Researcher: The target is a putative bacterial glycosyltransferase.

Target sequence: MLPGRLCHADFFTARSAFFLISIHTMNLEPTGERMIVEHYHSSLEDYVIYVMHIATYNFAEQFTTGKRVLDYGCGSGYGSARISKTAAHVHAVDVADDAIAYASQHYAADNLDFHCCPPDSRLPFPDQSFDTVLSFQVFEHIQETAHYLSEIHRVLAPGGHLLLVTPDRSTRLLPFQSPWNRWHIREYSTNSLRRTLSRTFTDVQIQHMSGRQDVIGIELRRCAKVKWITLPFTLPFIPRFLRVKLLNVLHALRSKHQSSGPSQQFSFDESHITIAPNVQPSLNLVAVVRK

Starting minibinder sequence: MEKKLIKPKSLEIPLENGYYVVESEVYFVNEENGVYLYLVEIKLNDGSENKFYVKKVNGKLYGAKSRYFYTKDKLPVYAKIKLKIPD

Predicted structure:
Amino acid sequence: MLPGRLCHADFFTARSAFFLISIHTMNLEPTGERMIVEHYHSSLEDYVIYVMHIATYNFAEQFTTGKRVLDYGCGSGYGSARISKTAAHVHAVDVADDAIAYASQHYAADNLDFHCCPPDSRLPFPDQSFDTVLSFQVFEHIQETAHYLSEIHRVLAPGGHLLLVTPDRSTRLLPFQSPWNRWHIREYSTNSLRRTLSRTFTDVQIQHMSGRQDVIGIELRRCAKVKWITLPFTLPFIPRFLRVKLLNVLHALRSKHQSSGPSQQFSFDESHITIAPNVQPSLNLVAVVRK
Amino acid sequence: MEKKLIKPKSLEIPLENGYYVVESEVYFVNEENGVYLYLVEIKLNDGSENKFYVKKVNGKLYGAKSRYFYTKDKLPVYAKIKLKIPD
């Protein structure tokens, strides 16, 4: 009798070998766009970004509690897991296989499911499946915005909400400057975001993210420095492929001079971030969109 | 080293619209504190490749609910039978 005909519960392979190789192959490198909680406590600048992400998910709780939620672009899964504690159900989607692997390993709940979906794919959900869709720090990466918004519109139930958070270009870029973040295809102003969302949705309200001066000032000063340093590479007549190439070189040089410090304790938290209409200076745009 | 657990060569899993699974492989990824993580890799008859994670905690599977797979056209097609981790 060949081994393949038996019940195979006992044939799962030695986990030690897979564990070692899987950790190596699934080691998630920090990027400017993915939240890995451990890395955000190693510097003041990274901690402000972490605090803004937490404030974003706290703001979202009023729309996610007791609701069917899609977290579209979940990254490491931290925020999805956070809202799953009070939501009816959370489906969390990302294009990055390594992010979904990380999220699947670190977060489990009966009402939380992670999905790796290809870019520009049709979402694997029926029409009107969700009461709330979250799009946090994703829209600046989307090439095909019309398709992206049409899929969100399709899967939202009538009267459902899209919460979309994206960087506010007004505090990050000069008027004609292309993004200095090499991962961003474009960055939006209040007016340009409203215009873009209004092509698909009719009820668009845009709020702003600001906060206590000493907290948001950390990010504002960082962005102001990077804005001026990168200006020669971010002029509007420079093709994107060349801009990204030059920014990659600059990033590599700066990475050589930075080191991860030990975890630090900081004197502020997400309660010092404010999300409201017309607060200034604004770090992020917060669109509240109703279907 | 990832190891293939069992390859169900003789089993074709029918999907919508004339699609079916031609290959499936299950890899043990790791275990932490009683949580077992598996990677399932699927190949459809159109040559498209799909993967998803299944987590086992206290004998219960997570991520094994609705089964869909992407075609080459980035459209999801659904299985009408439950997929399971081969023994």

Modeller: All the structures and binding outcomes here are computed predictions, not laboratory measurements.

Researcher: What happens with Y36V and K60L, in the binder's third and fifth strands?

Modeller: Computed binding goes down. Binder Lys60 forms a salt bridge with target Asp110, which an uncharged leucine cannot do, while binder Tyr36 has no consistent contact with the target. Losing the charge pair is a plausible cause, but the variant has no reliable docked structure, and Y36V could matter through the binder's fold. The starting design remains the incumbent.

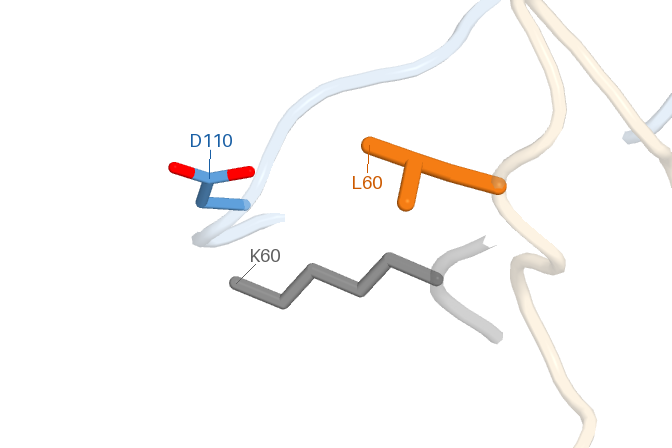
K60L beside target Asp110, with the old side chain in gray, the new one in orange and the target residue in blue. Throughout, dashed lines are the polar contacts of just the one model drawn; the text counts only contacts that most of the models share.

Researcher: How about K74L alone, in the seventh strand?

Modeller: Predicted affinity falls sharply, so the incumbent stays. Binder Lys74 only grazes target Ser121 and Arg122, which hardly explains so large a loss. A hydrophobic side chain may be ill suited to this polar edge, though the variant cannot be placed on the target well enough to tell.

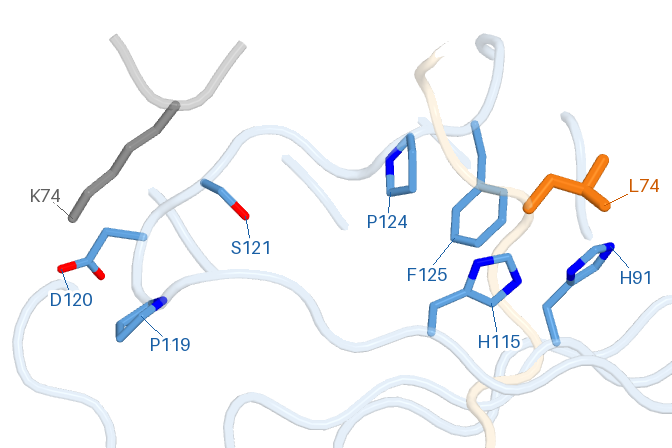
K74L laid onto the earlier pose, with target residues including Pro119, Asp120, Ser121 and Pro124.

Researcher: What about M1H and K3A at the binder's amino terminus, with L37A in the third strand?

Modeller: That design is computed to be unfavorable and is dropped. Binder Met1 and Lys3 make no lasting contact, whereas Leu37 rests against Ser104 and Gln105 on a target helix. Alanine would reach less far toward that helix, so I suspect lost packing. With three substitutions and an uncertain binding arrangement, that remains an inference.

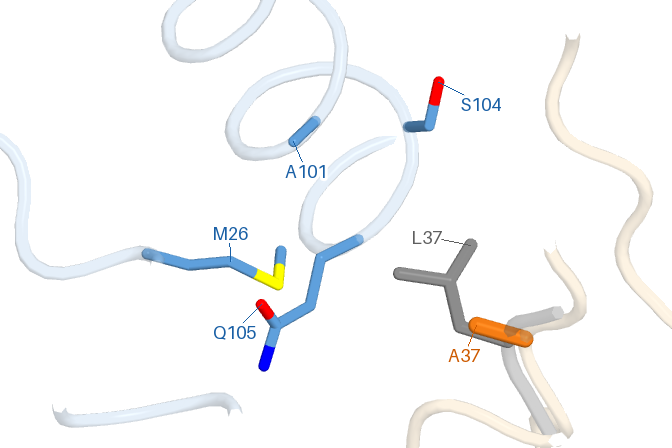
L37A superimposed on the earlier pose, near target Met26, Ala101, Ser104 and Gln105.

Researcher: And L37K with K56Y and K74N, all in binder strands?

Modeller: Computed binding goes down a long way, and the start is still the incumbent. L37K puts a charge where leucine lies against target Ser104 and Gln105, which could be costly if it is shielded from water. Binder Lys56 has no regular partner, and Lys74 meets the target only lightly. No dependable pose emerges, so I cannot apportion the loss.

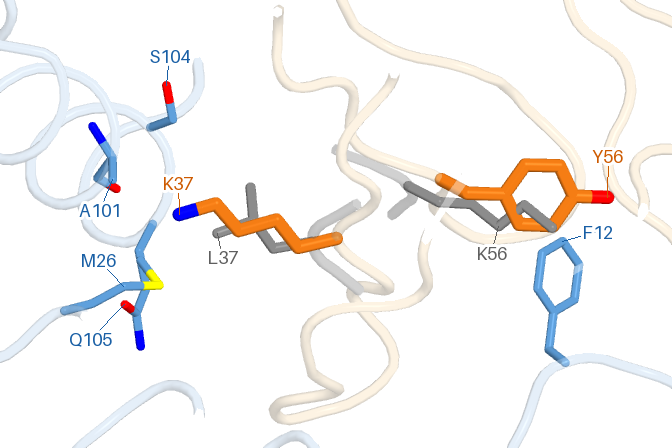
L37K and K56Y laid onto the earlier pose, with target Phe12, Met26, Ala101, Ser104 and Gln105.

Researcher: What comes of E31D in the second strand, D73S in a loop and K74G just after it?

Modeller: Predicted affinity rises greatly, and this design becomes the incumbent. Where Lys74 only brushes the target, Gly74 makes a hydrogen bond from its backbone to target Arg122. Binder Asp31 gains a faint contact with target Gln105, and Ser73, like the aspartate it replaces, has no stable partner.

The binder also shifts. Its Asn30 and Glu32 now lie against target Gln105, and its Met1 against target Ala101. In exchange, binder Tyr70 loses its contact with target Cys117 and its hydrogen bond to the Arg122 backbone, and binder Leu75 leaves Arg122. Glycine's small size and flexibility may let the main chain approach the arginine in a way that lysine, leucine and asparagine do not, but the credit belongs to the three substitutions together.

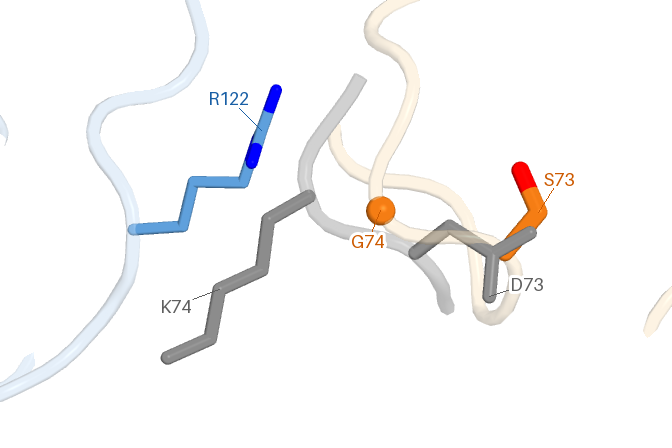
K74G and D73S near target Arg122, with the old binder laid onto the new pose.

Researcher: On that background, what does Y70L do in the sixth strand?

Modeller: It is predicted to be advantageous and is carried forward. Binder Tyr70 lies against target Pro118 and Pro124. Leucine keeps Pro124 and trades Pro118 for Arg122, while elsewhere binder Val35 stops packing against target Gln105. Since the tyrosine's hydrogen bond is already gone in the shifted pose, a smaller nonpolar side chain may fit the proline ring and the arginine's aliphatic stem better. Here the gain can be assigned to one substitution.

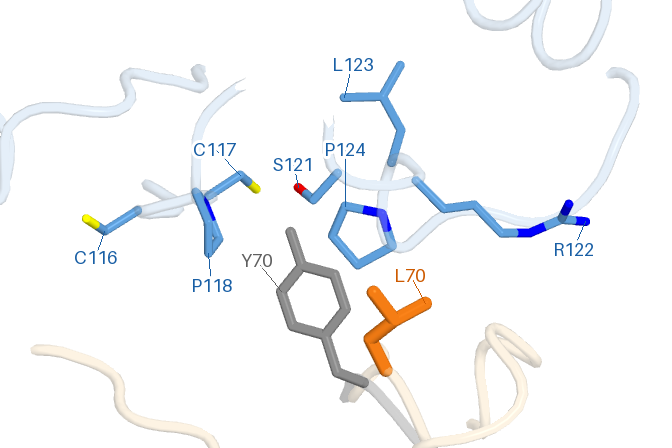
Y70L among target residues including Pro118, Arg122 and Pro124.

Researcher: How does Y53V in the fourth strand fare with R67L in the sixth?

Modeller: The pair is predicted to be severely damaging and is not kept. Binder Tyr53 hydrogen-bonds to target Asp97 and lies along the helix at Asp97, Ile100, Ala101 and Ser104. Binder Arg67 hydrogen-bonds to target His115 and the backbone of Phe114. Neither new side chain can make such bonds, and valine covers much less surface than tyrosine. Either loss could explain why the variant finds no convincing pose.

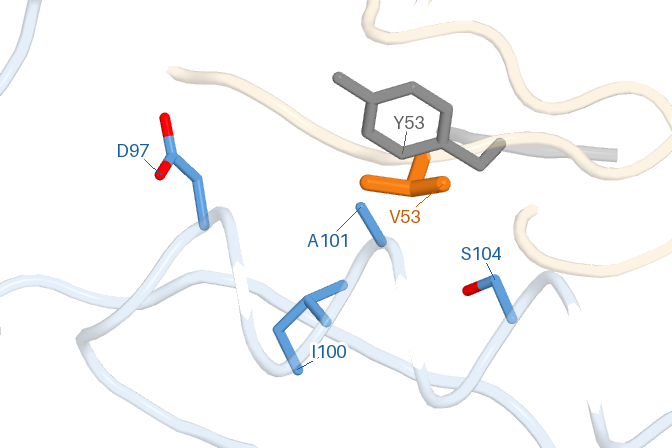
Y53V beside target Asp97, Ile100, Ala101 and Ser104.

Researcher: Suppose L37A is combined with Y62E and Y68R, in the fifth and sixth strands.

Modeller: Predicted affinity falls steeply, and the incumbent holds. Binder Leu37 now covers target Ala101 as well as Ser104 and Gln105, binder Tyr62 sits on target Ala108 and Ala109, and binder Tyr68 on target Pro126. Those alanines and the proline offer nonpolar surface and no complementary charge, so glutamate and arginine seem poor partners. The new contacts are unknown, because the variant's placement is unreliable.

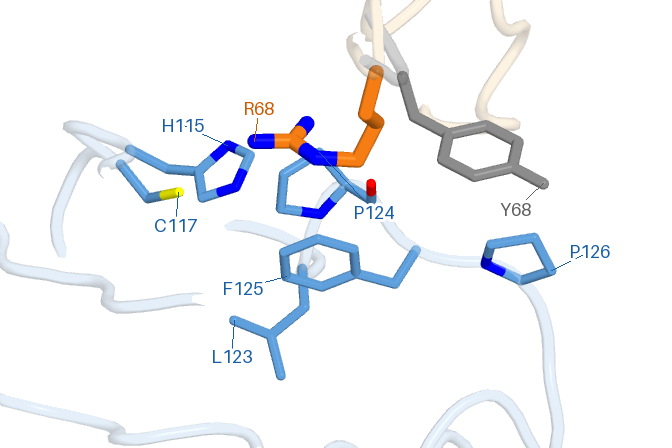
Y68R overlaid on the earlier pose, with target residues including His115, Pro124, Phe125 and Pro126.

Researcher: What about N30Y in the second strand together with Y53W?

Modeller: Computed binding goes down, so neither is retained. Binder Trp53 still covers target Ile100, Ala101 and Ser104, but loses tyrosine's hydrogen bond and packing with Asp97. Binder Tyr30 gives up the hydrogen bond and packing that Asn30 has with target Gln105. Nearby, binder Glu32 lets go of target Gln105 and His106, and binder Val35 trades its backbone hydrogen bond to Gln105 for packing. Larger rings apparently do not make up for these polar contacts.

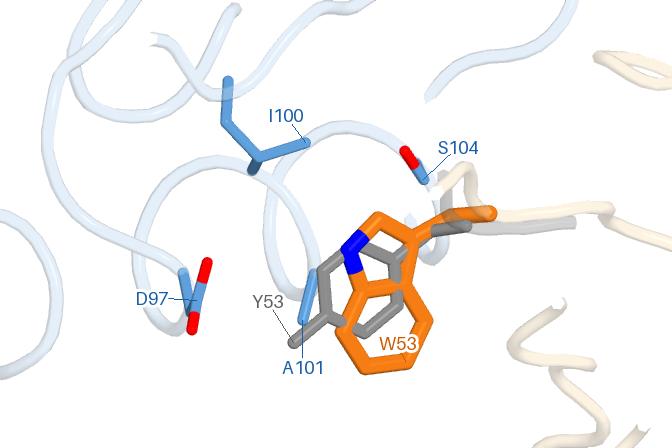
Y53W with target Asp97, Ile100, Ala101 and Ser104.

Researcher: And K4R and I6V in the amino-terminal loop, plus S48A in the fourth strand?

Modeller: The set is computed to be unfavorable, leaving the incumbent in place. None of these binder positions engages the target consistently, before or after, and the only difference is that binder Val35 gains packing against target Gln105. The contacts do not explain this result.

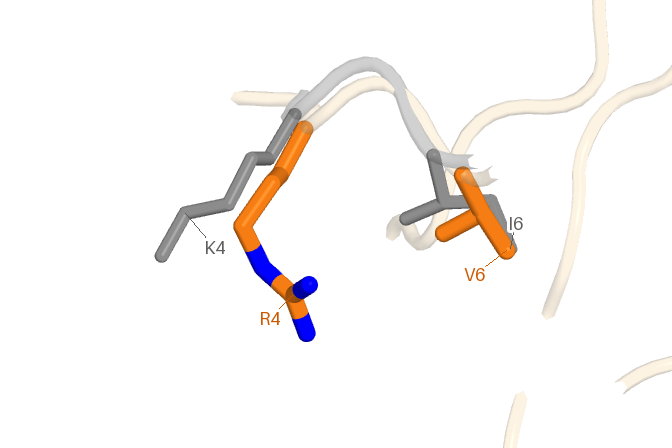
K4R and I6V, with no target residue near enough to be drawn.

Researcher: What is the effect of L37T with the loop substitution K65T?

Modeller: Predicted affinity falls a great deal, and both are discarded. Binder Lys65 only skims target Asp110, whereas Leu37 is seated on target Ala101, Ser104 and Gln105. Threonine is shorter and more polar and may fill that space poorly. It is the likelier culprit, but it is not tested alone and there is no trustworthy pose to inspect.

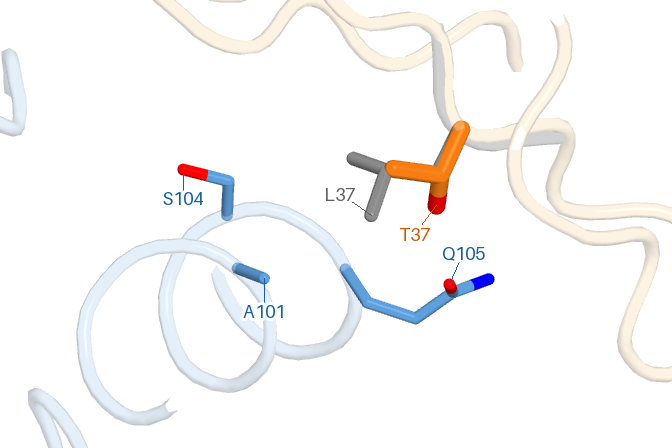
L37T laid onto the earlier pose, beside target Ala101, Ser104 and Gln105.

Researcher: How about L37M with K65R and the neighbouring S66T?

Modeller: That combination is predicted to be strongly damaging, so the incumbent stands. Binder Met37 keeps leucine's partners, and Arg65 even adds a salt bridge to target Asp113 and a hydrogen bond to the Asp110 backbone. However, binder Thr66 loses serine's slight contact with Asp113, binder Glu32 loses target Gln105 and His106, and binder Val35 loses its backbone hydrogen bond to Gln105. The losses around that helix may outweigh the gains, so a new salt bridge is no guarantee of better predicted binding.

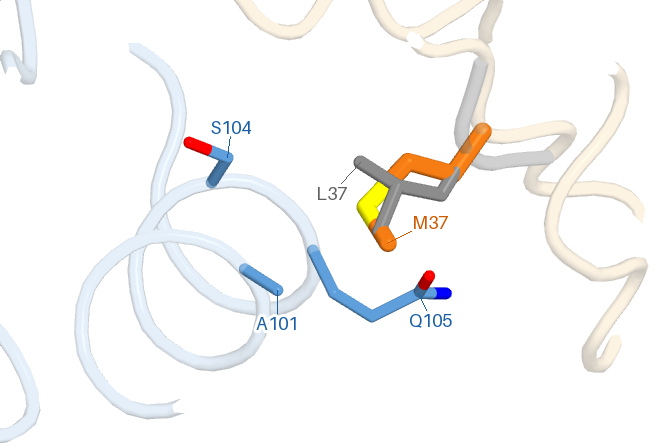
L37M next to target Ala101, Ser104 and Gln105.

Researcher: What follows from E32P in the second strand, with Y53N and K55L in the fourth?

Modeller: Computed binding goes down heavily, and the design is set aside. All three original residues engage the same target helix. Binder Glu32 hydrogen-bonds to target His106, Tyr53 to target Asp97, and Lys55 to the backbone of target Gln105, while also resting on Gln105 and Ala108. Proline can distort a strand, asparagine lacks the broad ring, and leucine has no side-chain hydrogen-bond donor. Any of these could contribute, and no clear binding mode is predicted.

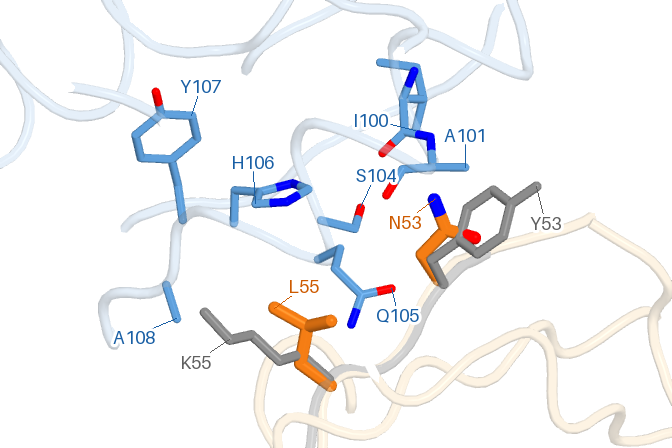
K55L and Y53N superimposed on the earlier pose, with target residues including Ile100, Ser104, Gln105 and Ala108.

Researcher: And N30S, E32S and K55M, in those same strands?

Modeller: They are computed to be highly unfavorable and are not adopted. The original residues all contact target Gln105, but the variant docks differently. Binder Ser30 hydrogen-bonds to the backbone of target Pro124, Ser32 bonds to target Arg154, and Met55 lies against target Cys117 and Pro124. I infer that the original polar side chains together help to position the binder on the helix.

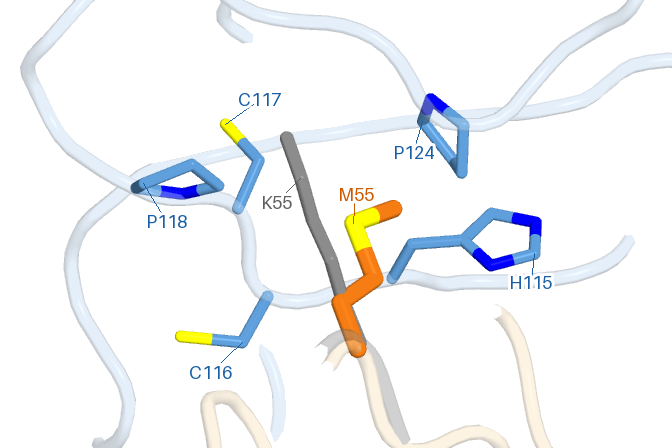
K55M with target residues including Cys117 and Pro124, the old binder laid onto the new pose.

Researcher: What about L75E in the seventh strand and I85L in the carboxy-terminal loop?

Modeller: Predicted affinity rises, making this the incumbent. Neither binder position has a persistent target contact before or after, so the contacts offer no explanation. Glutamate might suit position 75 now that the shifted pose has drawn it away from target Arg122, but that is conjecture, and I85L could contribute too.

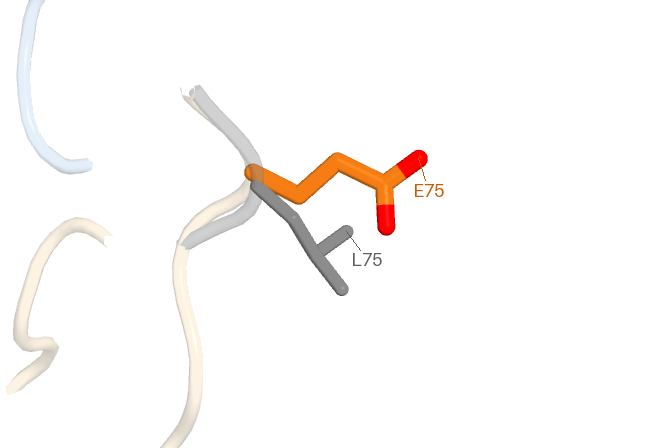
L75E, with no target residue close enough to be shown.

Researcher: Which design is best overall?

Modeller: That incumbent, which carries E31D, Y70L, D73S, K74G, L75E and I85L. Its computed binding is far above that of the start, and its interface is predicted with confidence.

Final sequence: MEKKLIKPKSLEIPLENGYYVVESEVYFVNDENGVYLYLVEIKLNDGSENKFYVKKVNGKLYGAKSRYFLTKSGEPVYAKIKLKLPD

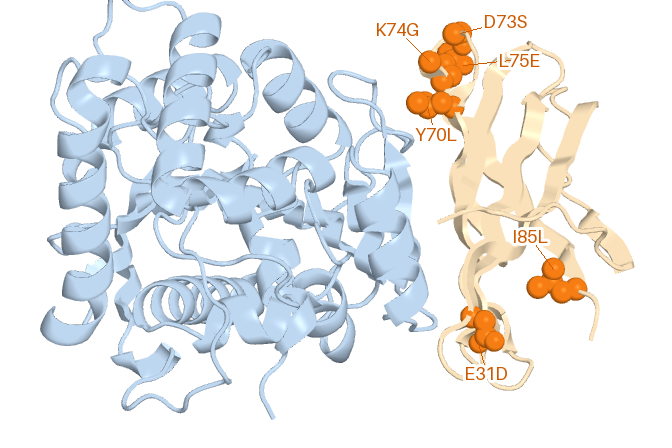
The whole final complex, with the target in pale blue, the binder in pale orange and the side chains that differ from the start as orange spheres.

Researcher: So what does this target want from a binder?

Modeller: The predictions favor binder strands that span the target helix around Gln105 and the loop from Arg122 to Pro126. At the helix, they favor binder Tyr53, whose ring covers the surface while its hydroxyl can reach target Asp97, and leucine at binder position 37. Hydrogen bonds surround this packing, from binder Asn30, Lys55 and the Val35 backbone to target Gln105, and from binder Glu32 to target His106.

Positive side chains have specific partners: binder Lys51 pairs with target Asp97, Lys60 with target Asp110, and Arg67 hydrogen-bonds to target Phe114 and His115. Nonpolar patches take rings or aliphatic groups, with binder Tyr62 on target Ala108 and Ala109, and binder Tyr68, Leu70 and Pro76 along the target loop. Glycine at binder position 74 offers its backbone to target Arg122.

The predictions disfavor leucine at binder position 74, along with designs that replace Leu37 or Tyr53, put charges at positions 62 and 68, or remove the polar contacts around target Gln105 and Asp110. Only Y70L and K74L are isolated, so the other preferences are inferred from combined substitutions and modelled contacts.